Designing a minibinder for a Flavobacteriales carboxypeptidase regulatory-like domain

How can a helical binder cover a surface of strands and loops where aromatic and aliphatic side chains lie among charged and polar ones? It has to shield the greasy groups from water while leaving the polar groups either solvated or paired. The target posing this problem is the carboxypeptidase regulatory-like domain-containing protein of a Flavobacteriales bacterium, and the binder is an 82-residue miniprotein.

Target sequence: MKNLYFILLLLLFFSCSKGPGEGGTSMINGRVIHYTTEYNTQTSTNDTLYFPKAGKDVYIIYGNDIHDIYDDNVETDWNGNFQFDFLRKGEYVIYTYIDSNLTGSVDYDFPVFRNITINDNNSINTVNEFILEN

Starting binder sequence: NEEEELTEEEKRKILRYAEYFLNQAERLKAGEEGFETAEELKQAVTYLRYYLERFRRQGKEEYAAALEEKISAIEEALEELQ

Here is the predicted structure of the unmutated complex.
């Protein structure tokens, strides 16, 4: 009887973690930057222009498995920023696609991932910028 | 529905991304700041290898050879980081 209670208490201890998801006080943010390259006929070199991308879909997975279905999505704002609010501590995957699906002809999906862990309540957690070709 | 054949521009775009990821891997190997972590580069290689197999299935041998070269260079850089 006493050994059973000890075993049950240990099982409860190992299951205390609530894991990633909504219902917390932390957030994840980041930015999507696009670039285009133009040939400069005066210098015979390429010029690269970087700019924030508005309206880009960004996805979040509550967990560390890039094969999971996303749990939420947002669009970047006018300055390319995105934010996911009210997150618990845990592991997260943020991703966006290199293409937003061309005129019904492109069926390739190439996600770019950011892996991040929220370790603290009331924290702001920033992923590295996404650098994508326009 | 079988996979749609990639256009010339789409194939070139995949190669440009492979070059981007290779440059990121070289930065990481050199201890420089970049946008991609080692784990994120491994995830990217998985998708690059999917497109490598797609190039091969569609008979795009020159594109496949170029892509395979970049993938191998990324993987070599990642092996050196372990």

Structures and effects on binding are all computed rather than measured, with each verdict reflecting how a predicted interface is judged. Every round makes one swap in the working design, meaning the best binder so far.

1. What does Y47F, in the binder's second helix, do to binding? The swap is computed to be strongly unfavorable, so tyrosine stays. Both rings rest against the target's F110, P111 and F113, and the only chemical difference is the missing hydroxyl. That group may matter, but the contacts do not show why.

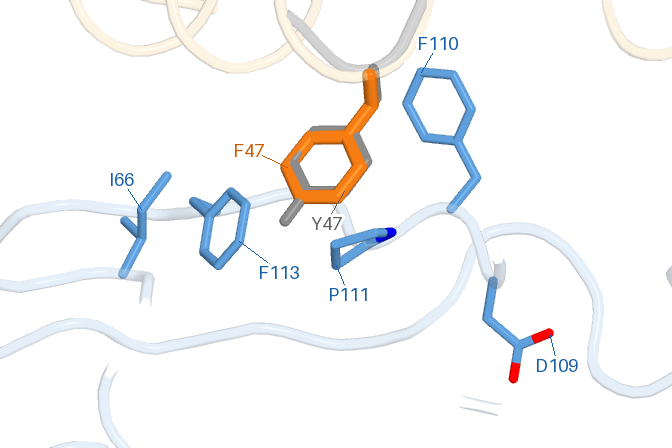
Y47F beside target F110, P111 and F113, with the old side chain in gray, the new one in orange and target residues in blue. These views use one predicted model apiece and draw its polar contacts as dashes; the text goes by what most predictions agree on, which may be fewer bonds.

2. How does Y17R fare in the first helix? It is computed to be highly unfavorable and is dropped. Y17 lies against the target's I98, L132 and E133 and hydrogen bonds to the E133 backbone. With arginine, the binder has no reliable predicted placement. A plausible reading is that a charged group sits poorly on this largely hydrophobic patch.

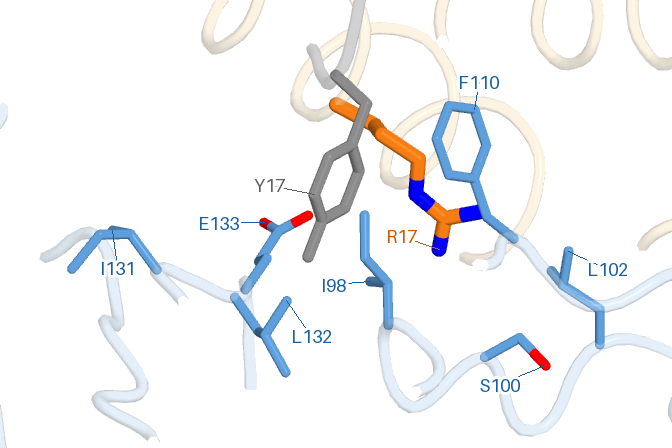
Y17R with nearby target residues, including I98, F110, L132 and E133.

3. What follows from L6R, in the loop before the first helix? The computed effect is neutral, and leucine is retained. L6 only grazes target Y108, whereas arginine leans on target L102. Binder E10 gains contact with target S100 and binder K13 hydrogen bonds to the target's D99 backbone, while binder I14 leaves target F110. These shifts may roughly cancel.

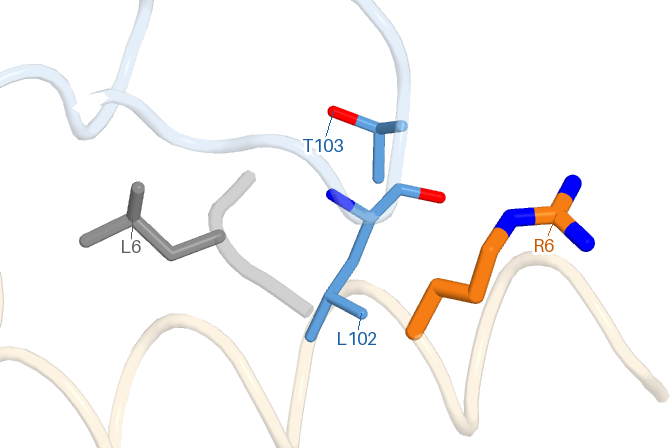
L6R near target L102 and T103, with the old binder superimposed on the new pose.

4. Does R54N, in the second helix, change the prediction? It is computed to be unfavorable, and arginine remains. R54 brushes the target's D107 and Y108, but asparagine finds no lasting partner, and binder I14 loses target F110. A long, positive side chain near the acidic D107 may be useful even with little direct contact.

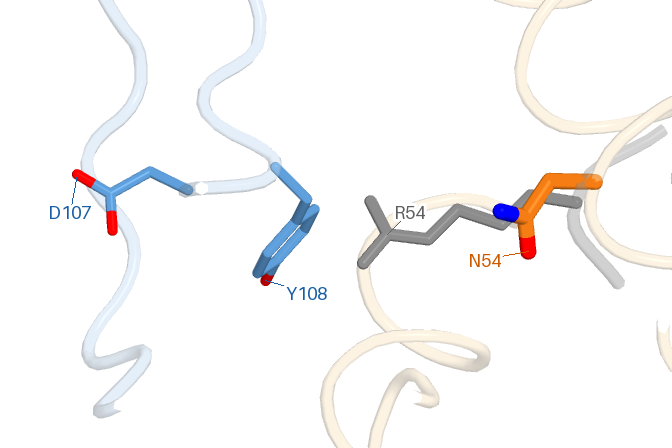
R54N alongside target D107 and Y108.

5. What happens with L6F, back in the opening loop? This swap is computed to be very unfavorable and is discarded. Leucine's faint touch on target Y108 gives way to a ring against target T103, and binder I14 parts from target F110. Since the neutral L6R also loses that I14 contact, the size of the penalty is unexplained.

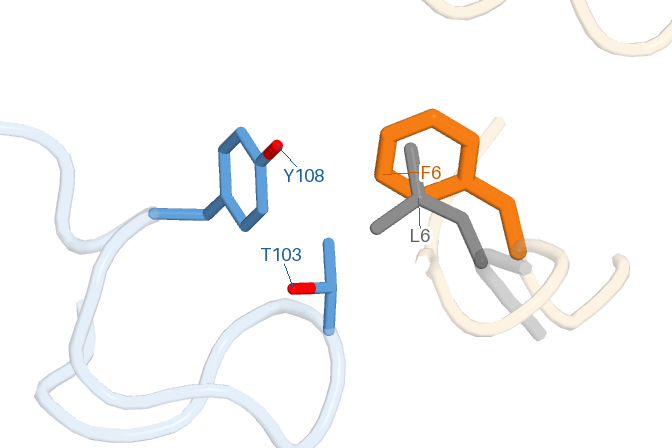
L6F shown with target T103 and Y108.

6. What is the effect of Q24N, which shortens an amide side chain in the first helix? The result is computed to be strongly unfavorable, so Q24 stays. Neither residue holds a steady contact with the target, and binder E4 and R54 even gain contacts with target Y108. The interface offers no clear cause, though asparagine's lower helix propensity could contribute.

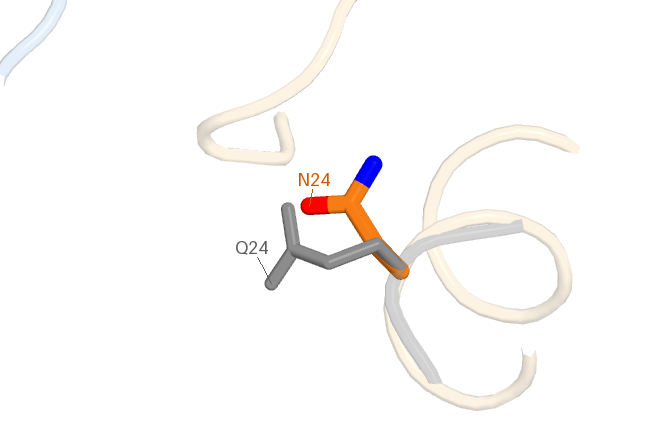
Q24N, with no target residue near enough to be drawn.

7. How does the first helix take F21N? The swap is computed to be sharply unfavorable and is set aside. F21 meets the target's F110, one aromatic ring against another, while the asparagine variant yields no dependable bound structure. A small polar amide probably cannot replace that hydrophobic surface.

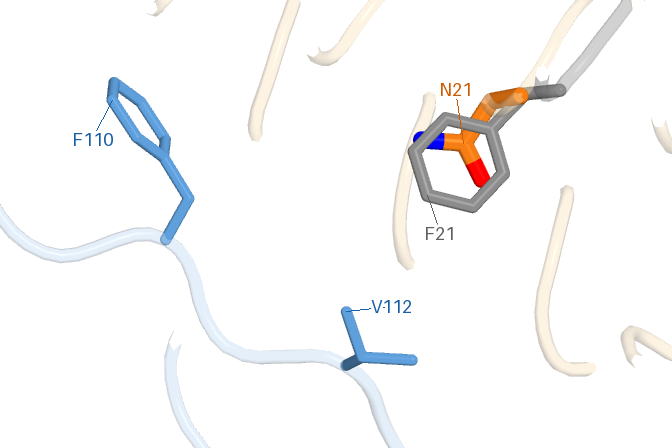
F21N next to target F110 and V112.

8. What comes of Y47M in the second helix? Methionine is computed to be strongly unfavorable, leaving the working design as it is. It keeps tyrosine's contacts with target F110 and P111 but misses F113, and binder I14 loses target F110. Given the Y47F result, the position seems to need something of tyrosine beyond hydrophobic bulk or a ring alone.

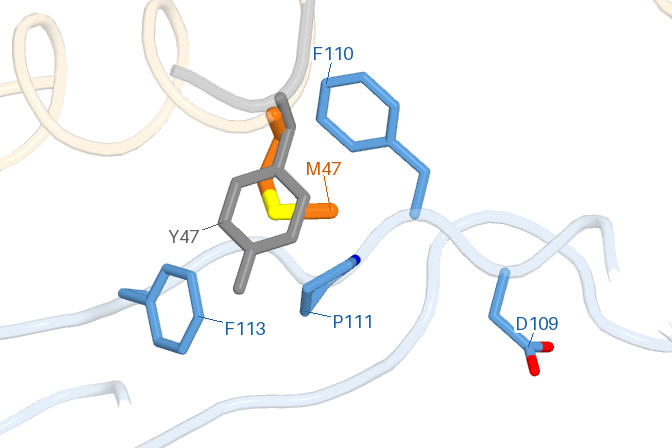
Y47M among target D109, F110, P111 and F113.

9. Where does Q43N, also in the second helix, leave the design? The change is computed to be highly unfavorable, so glutamine is kept. Q43 touches the target's I66 and F113 and hydrogen bonds to its N115, whereas asparagine reaches only I66. Binder E39 picks up a hydrogen bond to N115, and binder I14 loses target F110. Glutamine's extra methylene apparently provides the reach to serve all its partners at once.

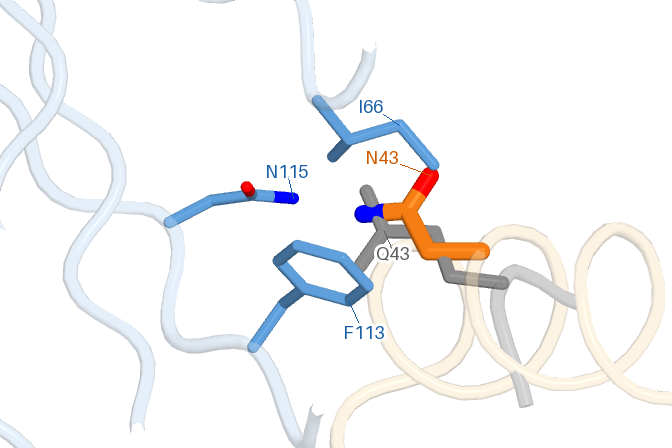
Q43N with target I66, F113 and N115.

10. What does T46E do in the second helix? It is computed to be favorable and enters the working design. Threonine has no consistent target partner, but glutamate lies against the target's H67 and hydrogen bonds to it. The longer side chain likely brings a good acceptor within range of the imidazole. Binder I14 loses target F110 here too, so that loss need not spoil a design.

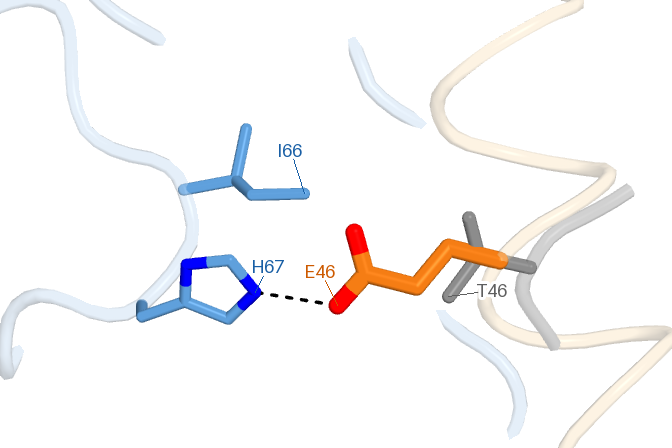
T46E near target I66 and H67.

11. With E46 in place, how does L48Q in the second helix turn out? This round is computed to be unfavorable, and leucine stays. Both side chains contact the target's F110, so the partner is unchanged. The cost may come from pressing a polar amide against a ring that leucine covers with hydrocarbon.

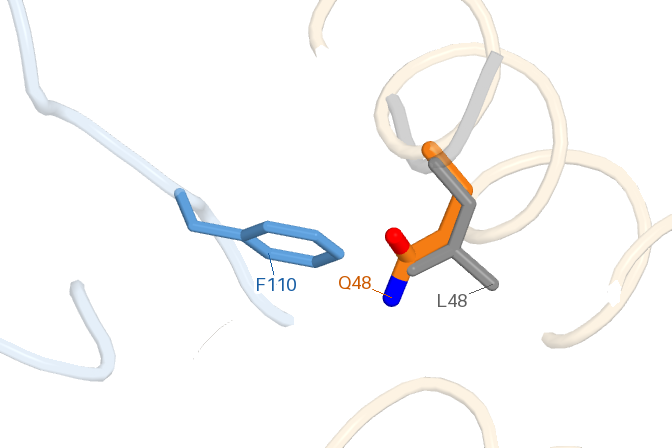
L48Q beside target F110.

12. What results from Y17I in the first helix? Isoleucine is computed to be favorable and is carried forward with E46. It keeps tyrosine's contact with target I98 and adds target F110, giving up L132 and E133 along with the backbone hydrogen bond. Taken with Y17R, this suggests that nonpolar fit matters more here than a polar link to E133.

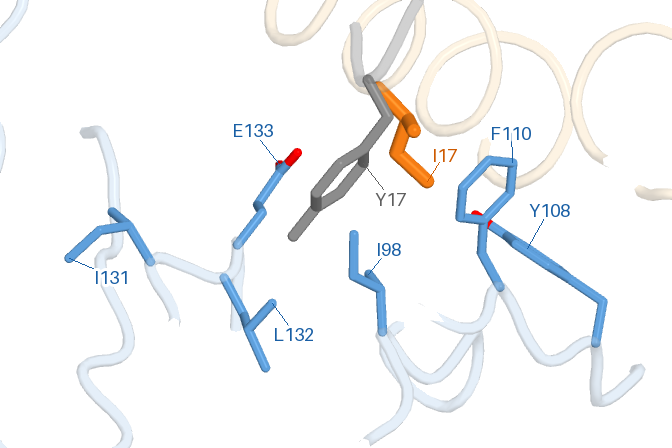
Y17I amid target residues including I98, F110, L132 and E133.

13. Does removing a charge from the first helix with E10Q make a difference? The swap is computed to be neutral and is not adopted. In the working design E10 rests on target Y108, while glutamine merely skims target N101. Binder E39 also loses its contact with target N115. Neither the charge nor these contacts appear decisive.

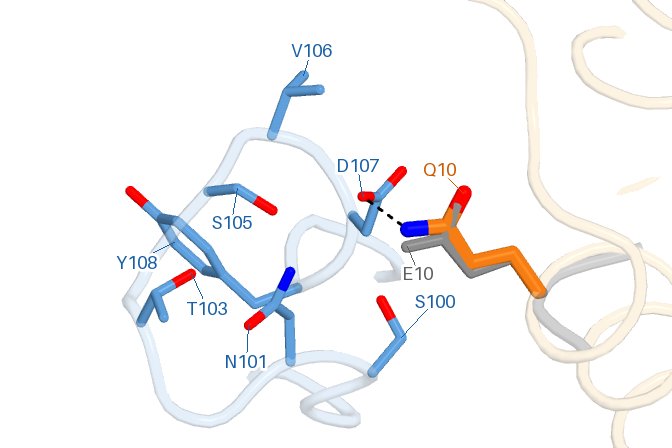
E10Q with surrounding target residues, including N101 and Y108.

14. What about E4P, in the binder's opening loop? Binding is computed to be essentially unchanged, and E4 remains. Neither glutamate nor proline engages the target in a sustained way. Proline restricts the backbone, which a loop near the chain's end can presumably absorb.

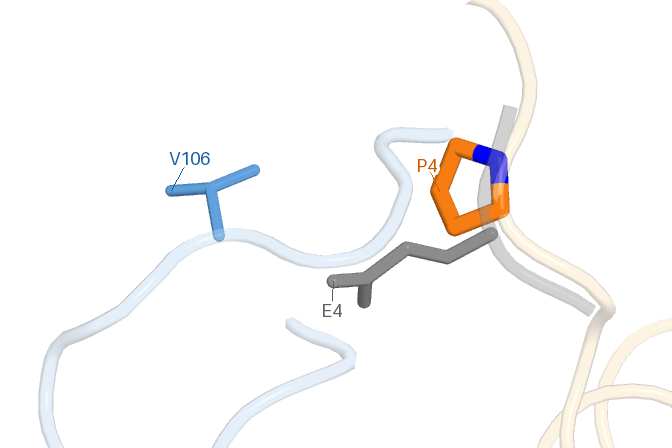
E4P in the vicinity of target V106.

15. How does Q43M play out in the second helix? It is computed to be unfavorable, so Q43 stays. Methionine touches the target's I66, F113, R114 and N115 but lacks glutamine's hydrogen bond to N115. Binder I14 and F35 gain contacts, while binder K13 loses its hydrogen bond to the target's D99 backbone, binder R16 its salt bridge to target E133, and binder E39 its touch on N115. The gains seemingly fail to repay the lost polar links.

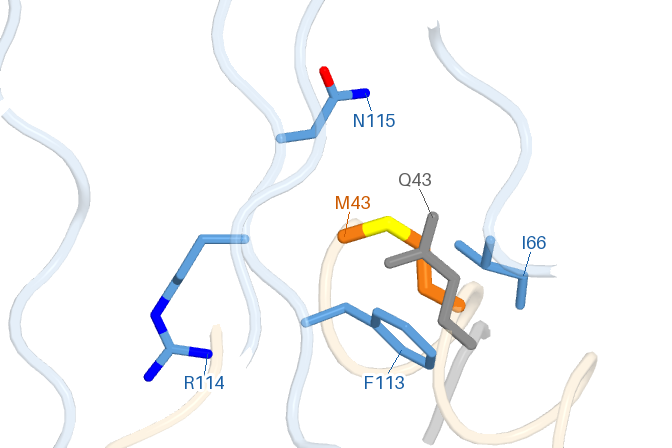
Q43M facing target I66, F113, R114 and N115.

16. What happens when E40D shortens an acidic side chain in the second helix? The outcome is computed to be strongly unfavorable, and glutamate is retained. E40 lies along the target's F113 and R114, forms a salt bridge with R114 and hydrogen bonds to the target's N115 backbone. Aspartate preserves only the salt bridge, which implies that length matters beyond having the matching charge.

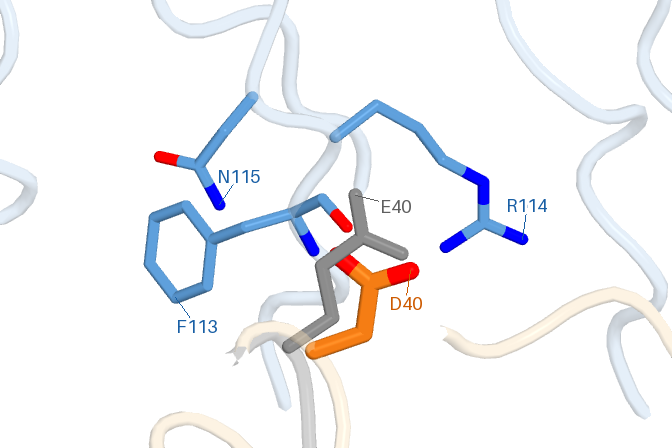
E40D with target F113, R114 and N115.

The best design overall carries T46E and Y17I, and its predicted binding is far more favorable than that of the start.

Final binder sequence: NEEEELTEEEKRKILRIAEYFLNQAERLKAGEEGFETAEELKQAVEYLRYYLERFRRQGKEEYAAALEEKISAIEEALEELQ

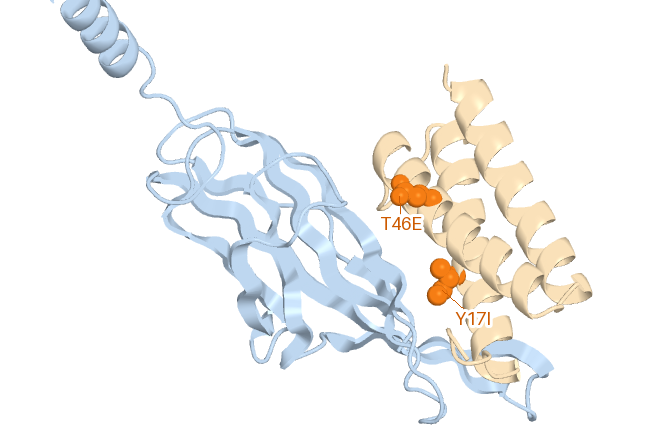
The whole final complex, with the target in pale blue, the binder in pale orange and the side chains from Y17I and T46E as orange spheres.

What, then, does this target want from a binder? The predictions favor a hydrophobic cover over target F110, supplied by binder I17, F21, A44, Y47, L48 and Y51. Among the residues tried, they prefer isoleucine at 17 to span target I98 and F110, phenylalanine at 21, leucine at 48, and specifically tyrosine at 47, where it also meets target P111 and F113.

Around that center, the predictions favor polar side chains long enough to pack and hydrogen bond together: binder E40 for target R114 and the N115 backbone, binder Q43 for target I66, F113 and N115, and binder E46 for target H67. Binder R16 and E36 add modelled salt bridges to target E133 and R114, respectively, though no swap tests them.

The predictions argue against arginine at binder position 17, polar amides at 21 and 48, shorter side chains at 40 and 43, and methionine at 43 or 47. They also disfavor L6F, Q24N and R54N, so a position with little target contact is not necessarily free to change.